User: An arginine sits within a largely helical site on kinesin light chain from Pleosporales, facing a nanobody. Both chains are numbered sequentially, without an antibody numbering scheme.

Target: MALYSNGQYKAAEKLDVEVMKARKRVLGDEHPNTLFSMNNLASTYSSQGLWGKAKELQVQVMEARKRVLSDEHPYTLISMNNLAFTLQSQARHEEALALMVHSTQS

Starting nanobody: QVQLQESGGGLVQAGGSLRLSCAASGSIFRIDLMGWYRQAPGKEREFVATIIWNGGPKYADSVKGRFTISRDNAKNTVYLQMNSLKPEDTAVYYCAVFRTSGGYGEIDEEYWGQGTQVTVSS

In silico complex, binder last:
Amino acid sequence: MALYSNGQYKAAEKLDVEVMKARKRVLGDEHPNTLFSMNNLASTYSSQGLWGKAKELQVQVMEARKRVLSDEHPYTLISMNNLAFTLQSQARHEEALALMVHSTQS
Amino acid sequence: QVQLQESGGGLVQAGGSLRLSCAASGSIFRIDLMGWYRQAPGKEREFVATIIWNGGPKYADSVKGRFTISRDNAKNTVYLQMNSLKPEDTAVYYCAVFRTSGGYGEIDEEYWGQGTQVTVSS
Repeated sequence: MALYSNGQYKAAEKLDVEVMKARKRVLGDEHPNTLFSMNNLASTYSSQGLWGKAKELQVQVMEARKRVLSDEHPYTLISMNNLAFTLQSQARHEEALALMVHSTQS
Repeated sequence: QVQLQESGGGLVQAGGSLRLSCAASGSIFRIDLMGWYRQAPGKEREFVATIIWNGGPKYADSVKGRFTISRDNAKNTVYLQMNSLKPEDTAVYYCAVFRTSGGYGEIDEEYWGQGTQVTVSS
């Protein structure tokens, strides 16, 4: 399967997903390196504005860390911080779109 | 580079109050995770409180309702107001900052203060 320049972002996403799946299979769903891969994929989604997909992974990472480490562990807390940042980014984007629609209609 | 300087520790009688401050030098990002940890003699360092970016504070069960964390981003300072102090609160209190690259990733930088002693007498 050949991937070219216009598909480079989709190819990078596919590789991140493949790495995550391999780590889940070899290391387990809640292994620290599996969770690192999931968080990295979420970061890729957030940087592309795919906040729904980022949120889905970030919630899974946060919940797994709560079970494995604790609610108060720094890795759990940074997962909450990352999720908050994604939610705020999504809200700001939706607000900007709403302002654009209103300005063209007024 | 970030350097942390704690202040406000000391000796206080049970039931009393103290306010700890942690001033950061250098650049503190709004998304940095800031918090307080403590270590009693012969025990492991334990979580006390953090303040999540654009979210509410988080507390250890043992201090909830008695301690209040707050953050002044303009002064690059985090505070811990400690009320109704108990002898069990006696410890060295450490300020910490945890940072992620770009606000999405994992912790890749940790900064710790030198600690301030809090002693609560009965």

How do they meet?

Expert: That arginine, the target's Arg65, forms a salt bridge with Glu106 in the binder's CDR3. This loop also reaches target Asn39 and Asn82, while CDR1 and CDR2 lie against target Leu77, Asn81 and Phe85. All structures and binding outcomes here are computed estimates, and none has been measured. Each round mutates the baseline, the best design so far.

User: The first round is Y104F, in CDR3. What happens?

Expert: Computed binding holds steady, so the baseline stays. Phe104 keeps the tyrosine's contacts with target Ser43, Ser46 and Phe85, though its backbone hydrogen bonds disappear. The hydroxyl seems dispensable.

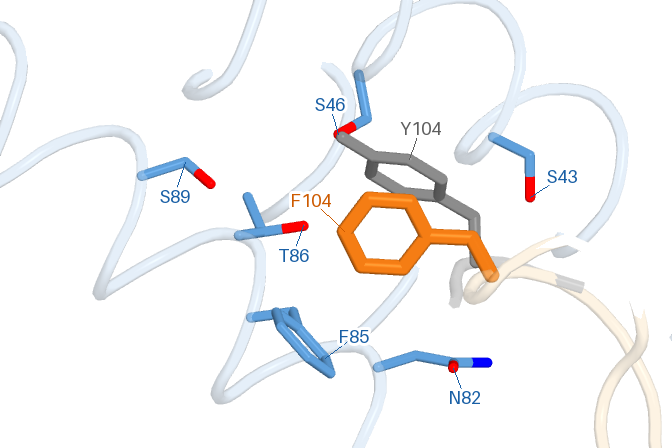
Y104F near target Ser43, Ser46 and Phe85, with the old side chain gray, the new one orange and target residues blue. Throughout, dashed lines are the polar contacts of just the one model drawn; some don't hold up in repeat predictions, and the text doesn't count them.

User: What about T100I/G105S, both in CDR3?

Expert: Predicted binding goes down, and no reliable pose emerges. Thr100 originally touches target Ile78, and Gly105's backbone hydrogen-bonds to target Asn39 and Asn82. A side chain may crowd that spot, but the mutations aren't separated.

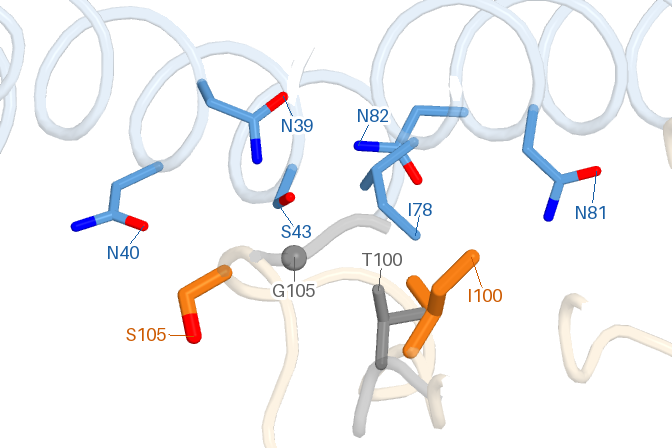
T100I/G105S near target Asn39, Ile78 and Asn82.

User: And F98Y/Y104R/G105L, in the same loop?

Expert: Computed binding falls, with the pose uncertain. A hydroxyl is added beside target Pro74, a charge replaces the ring against target Phe85, and the glycine gains bulk. Any could be responsible.

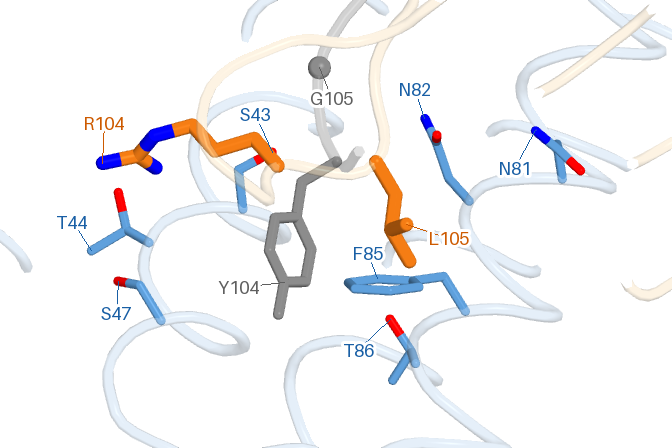
Y104R and G105L overlaid on the earlier pose, near target Ser43, Asn82 and Phe85.

User: How does L33Q/K58G/G105R fare, with one mutation per CDR?

Expert: It lowers predicted binding and leaves the placement unresolved. In the baseline, Leu33 and Lys58 both lean on target Leu77. A polar glutamine and a glycine would cover it poorly, and arginine may not fit where Gly105 sits.

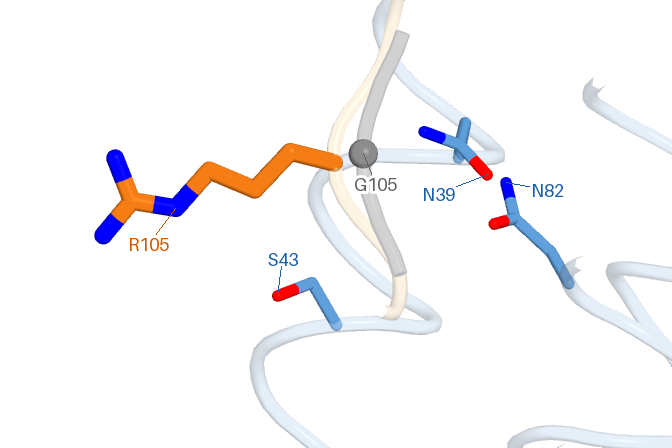
G105R near target Asn39, Ser43 and Asn82.

User: Next is W53I/F98L/G103A, in CDR2 and CDR3.

Expert: Computed binding drops, without a trustworthy pose. Trp53 normally spans target Ala84, Phe85 and Gln88, Phe98 meets target Pro74, and Gly103 only grazes the target. Losing two aromatic surfaces is a plausible cause.

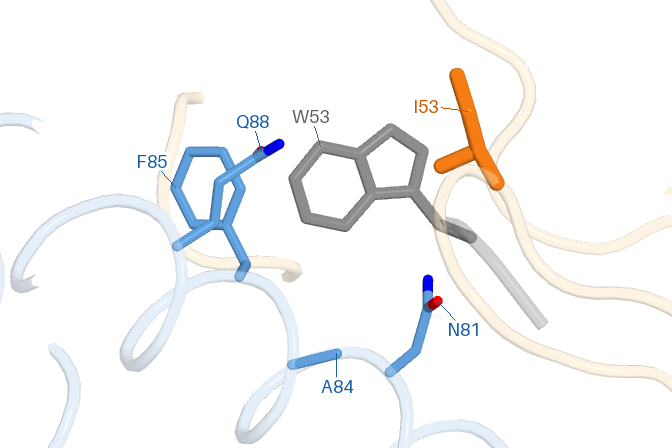
W53I overlaid on the earlier pose, near target Ala84, Phe85 and Gln88.

User: What does I31R do in CDR1?

Expert: Predicted binding goes up, and this becomes the baseline. Arg31 retains the isoleucine's backbone hydrogen bond to target Asn81 and its contact with Phe85, and adds a hydrogen bond to Asn82. A long chain with a polar tip seems to suit this mixed surface, although binder Tyr104 loses its hold on Asn82 and Phe85.

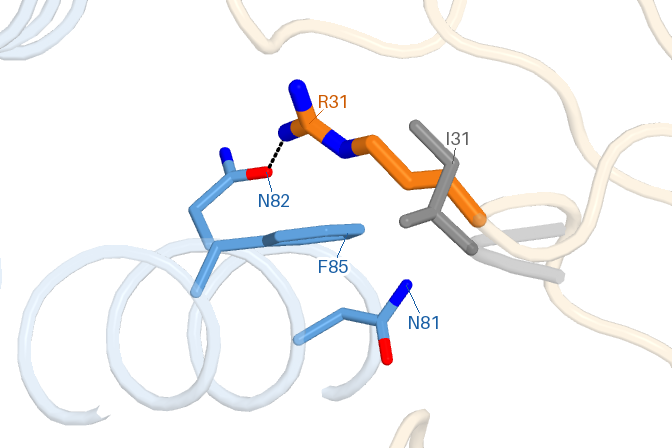
I31R beside target Asn81, Asn82 and Phe85.

User: And I107A, in CDR3?

Expert: Down goes computed binding. Isoleucine nestles against target Pro74, Tyr75 and Ile78, whereas alanine merely brushes Phe36. Binder Gly105 also loses both backbone hydrogen bonds, suggesting that hydrophobic bulk at 107 steadies the loop.

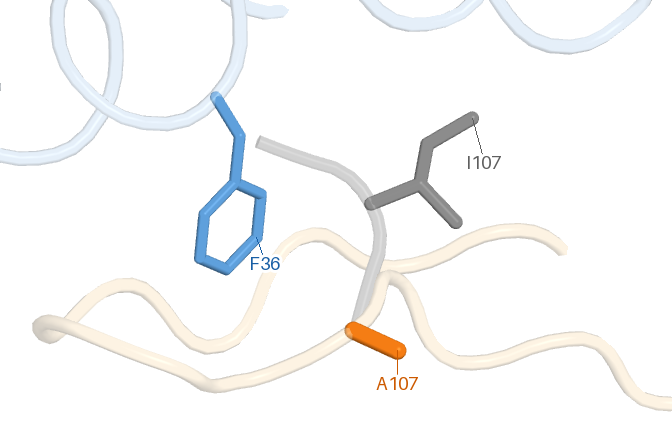
I107A near target Phe36, with the old binder overlaid on the new pose.

User: What comes of I52L/N54T/E106L, across CDR2 and CDR3?

Expert: Binding is predicted to weaken, and the model cannot settle on a pose. In the baseline, Ile52 touches target Met80 and Asn54 hydrogen-bonds to target Gln88. The likelier cost is at 106, where leucine can replace neither the salt bridge to target Arg65 nor the hydrogen bond to Asn39.

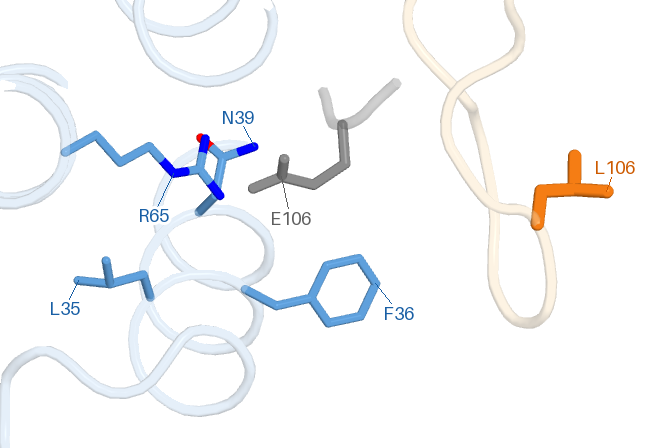
E106L overlaid on the earlier pose, near target Phe36, Asn39 and Arg65.

User: How about R31L/Y104N/E106L?

Expert: Computed binding falls sharply, with no dependable pose. Tyr104 only skims target Ser43 in this baseline, so removing the charged groups that reach target Asn82 and Arg65 probably matters more.

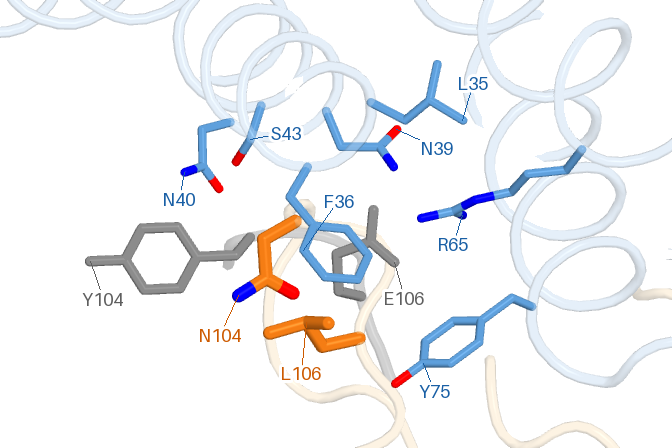
Y104N and E106L near target Asn39, Ser43 and Arg65.

User: And E106Q alone?

Expert: Predicted binding goes down. Glutamine is similar in size but uncharged, and keeps only a faint touch with target Phe36. The bonds to target Arg65 and Asn39 vanish, as do those from binder Gly105, so the charge appears to anchor this stretch.

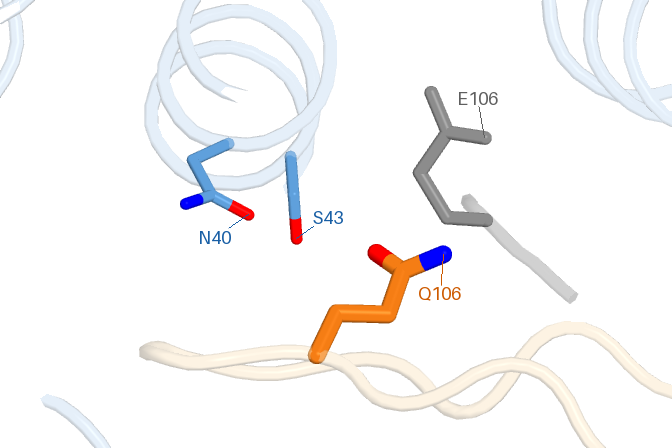
E106Q near target Asn40 and Ser43, with the old binder overlaid on the new pose.

User: What happens with W53Y/Y104L?

Expert: Computed binding rises substantially, making this the baseline. Tyr53 preserves the tryptophan's contacts with target Asn81, Phe85 and Gln88, and adds a hydrogen bond to Gln88. Leu104 sits against target Asn82 and Phe85, its backbone bonding to Ser43 and Asn82, where tyrosine was hardly engaged. Either mutation or both could supply the gain.

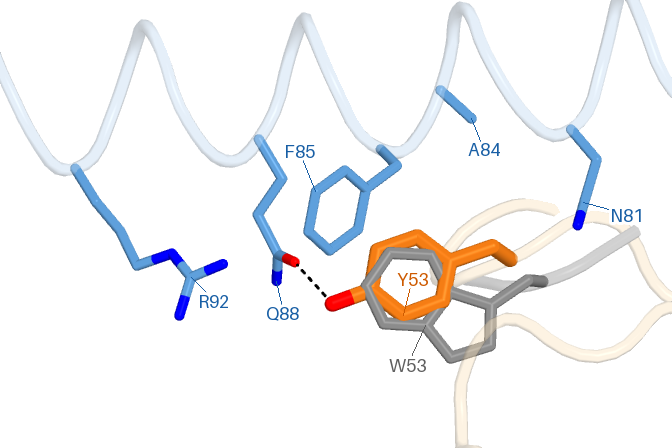
W53Y beside target Asn81, Phe85 and Gln88.

User: Then I52L/K58F/L104F?

Expert: Predicted binding is about level, and the baseline stands. Leu52 adds target Asn81, and Phe58 takes over the lysine's contacts. Phe104 touches more of the target, including Ala42 and Gln58, but gives up its backbone hydrogen bonds, so gains and losses may cancel.

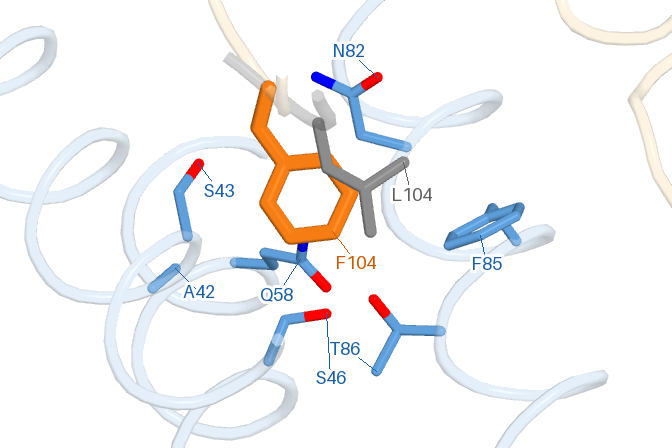
L104F among target Ala42, Ser43, Gln58 and Phe85.

User: What about L33G/Y53D/I107L, spanning the CDRs?

Expert: A steep drop in computed binding follows, and the pose is in doubt. Glycine removes the side chain covering target Leu77 and Ile78, and aspartate puts a charge where a ring meets target Phe85. Both look more disruptive than exchanging hydrophobic residues beside target Ile78.

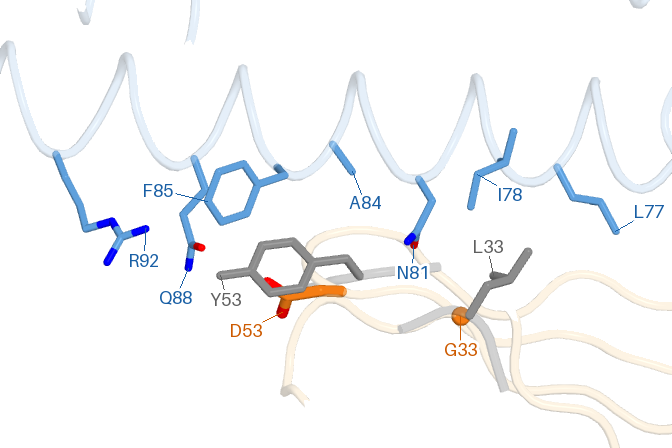
L33G and Y53D overlaid on the earlier pose, near target Leu77, Ile78 and Phe85.

User: And K58F by itself?

Expert: Computed binding hardly moves, so it isn't kept. Phenylalanine meets target Asp71, Leu77 and Met80 just as lysine does, suggesting that reach matters more than charge here. Binder Tyr53 trades its hydrogen bond to target Gln88 for contact with Ala84.

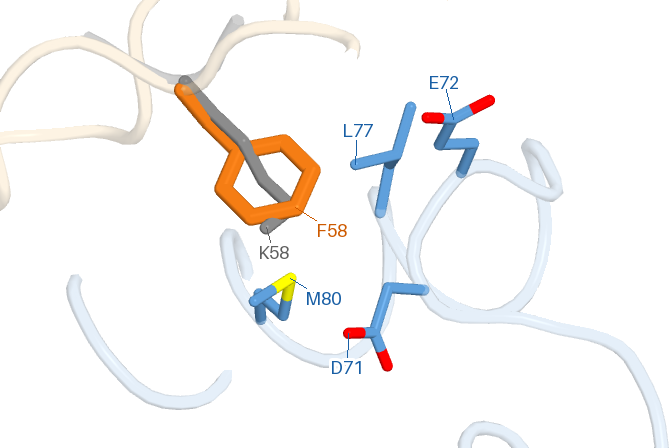
K58F beside target Asp71, Leu77 and Met80.

User: Where does Y53L/G102R/L104F land?

Expert: Predicted binding goes down a long way. Leu53 still meets target Asn81 and Phe85 but loses Gln88. CDR3 position 102 has no lasting target contact before or after, and Phe104 keeps its backbone bonds. The missing ring at 53 is a suspect, though the contacts don't fully explain so large a fall.

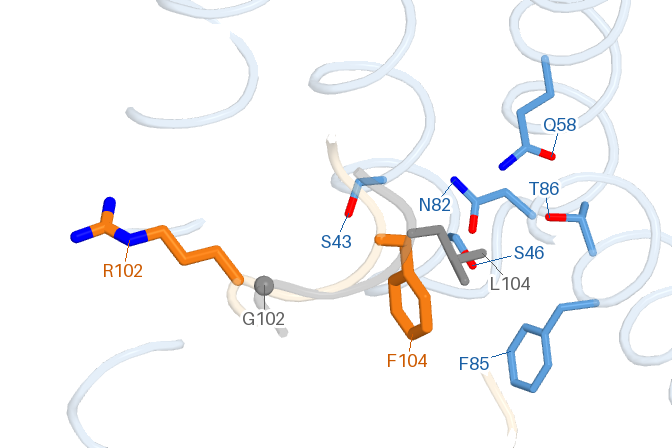
G102R and L104F, with target Ser43, Asn82 and Phe85.

User: How does L33S/K58V do?

Expert: It sends computed binding far down and yields no convincing pose. Both original side chains rest on target Leu77, and the shorter replacements probably leave that hydrophobic patch uncovered.

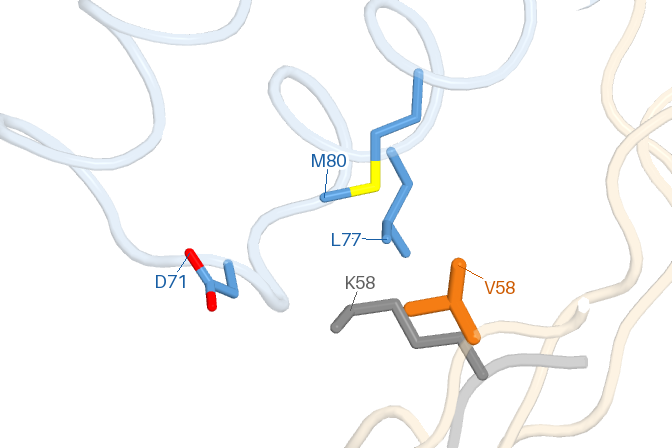
K58V near target Asp71, Leu77 and Met80.

User: And R31Q/T100V/G105Y?

Expert: Predicted binding drops heavily, and the binder shifts. Gln31 loses the arginine's contacts with target Asn81 and Phe85, while Val100 still touches target Ile78. Tyr105 keeps the backbone bond to target Asn82 but not Asn39. Its bulk may force the movement.

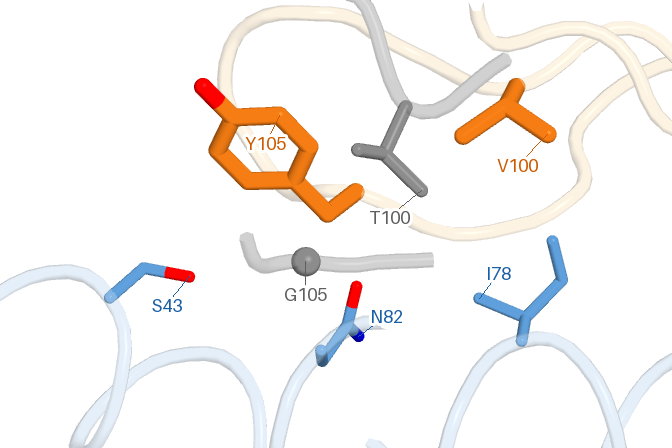
T100V and G105Y near target Ser43, Ile78 and Asn82.

User: What about I52L/K58F/I107L?

Expert: Computed binding goes up, giving a new baseline. Leu52 reaches target Asn81 as well as Met80, Phe58 keeps the lysine's partners, and Leu107 exchanges target Pro74 for Tyr75 while holding Ile78. Binder Tyr53 and Asn54 gain contact with target Ala84, though Tyr53's bond to Gln88 goes. The two CDR2 mutations bring no gain alongside L104F, which hints at Leu107 without isolating it.

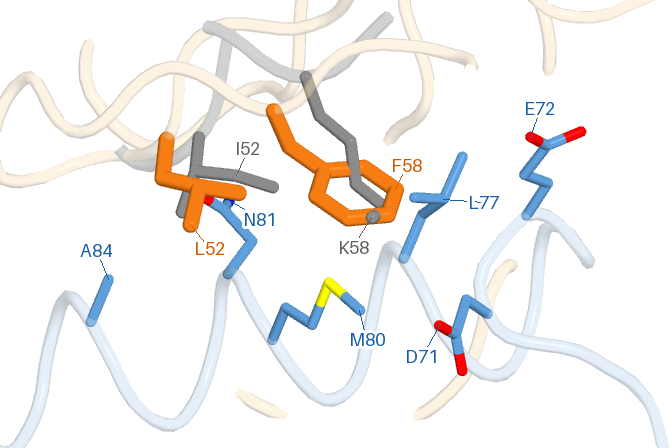
I52L and K58F near target Leu77, Met80 and Asn81.

User: Which design is best overall?

Expert: That one, carrying I31R/I52L/W53Y/K58F/Y104L/I107L. Its modelled interface is confident, and its predicted binding is far above the start.

Final nanobody: QVQLQESGGGLVQAGGSLRLSCAASGSIFRRDLMGWYRQAPGKEREFVATILYNGGPFYADSVKGRFTISRDNAKNTVYLQMNSLKPEDTAVYYCAVFRTSGGLGELDEEYWGQGTQVTVSS

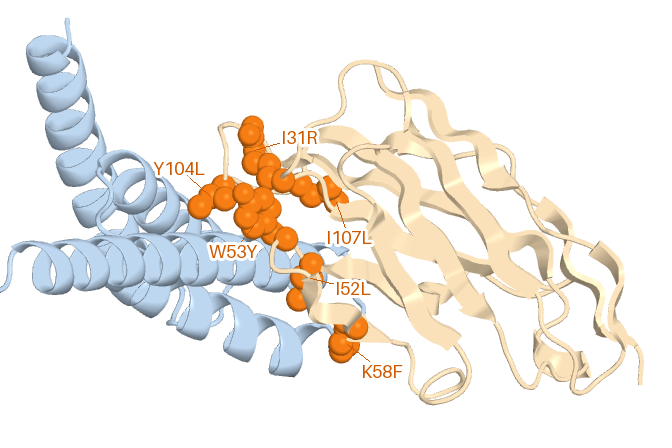
The final complex, with the target pale blue, the binder pale orange and side chains that differ from the start as orange spheres.

User: What does this target want from a binder?

Expert: In CDR3, the predictions favor glutamate at 106 facing target Arg65 and Asn39, glycine at 105 with its backbone against target Asn39 and Asn82, and a sizeable hydrophobic residue at 107 over target Ile78. Leucine or phenylalanine serves at 104, beside target Phe85.

Elsewhere they favor an aromatic residue at 53 across target Phe85 and Gln88, and leucine at 33 with a long or large side chain at 58 covering target Leu77. Arginine is preferred at 31, although only its backbone bond to target Asn81 persists in the final model.

They argue against neutralizing Glu106 or trimming 107 to alanine. Adding a side chain at 105, removing the ring at 53, and putting small residues at 33 or 58 also look unfavorable, though that evidence comes only from combined mutations.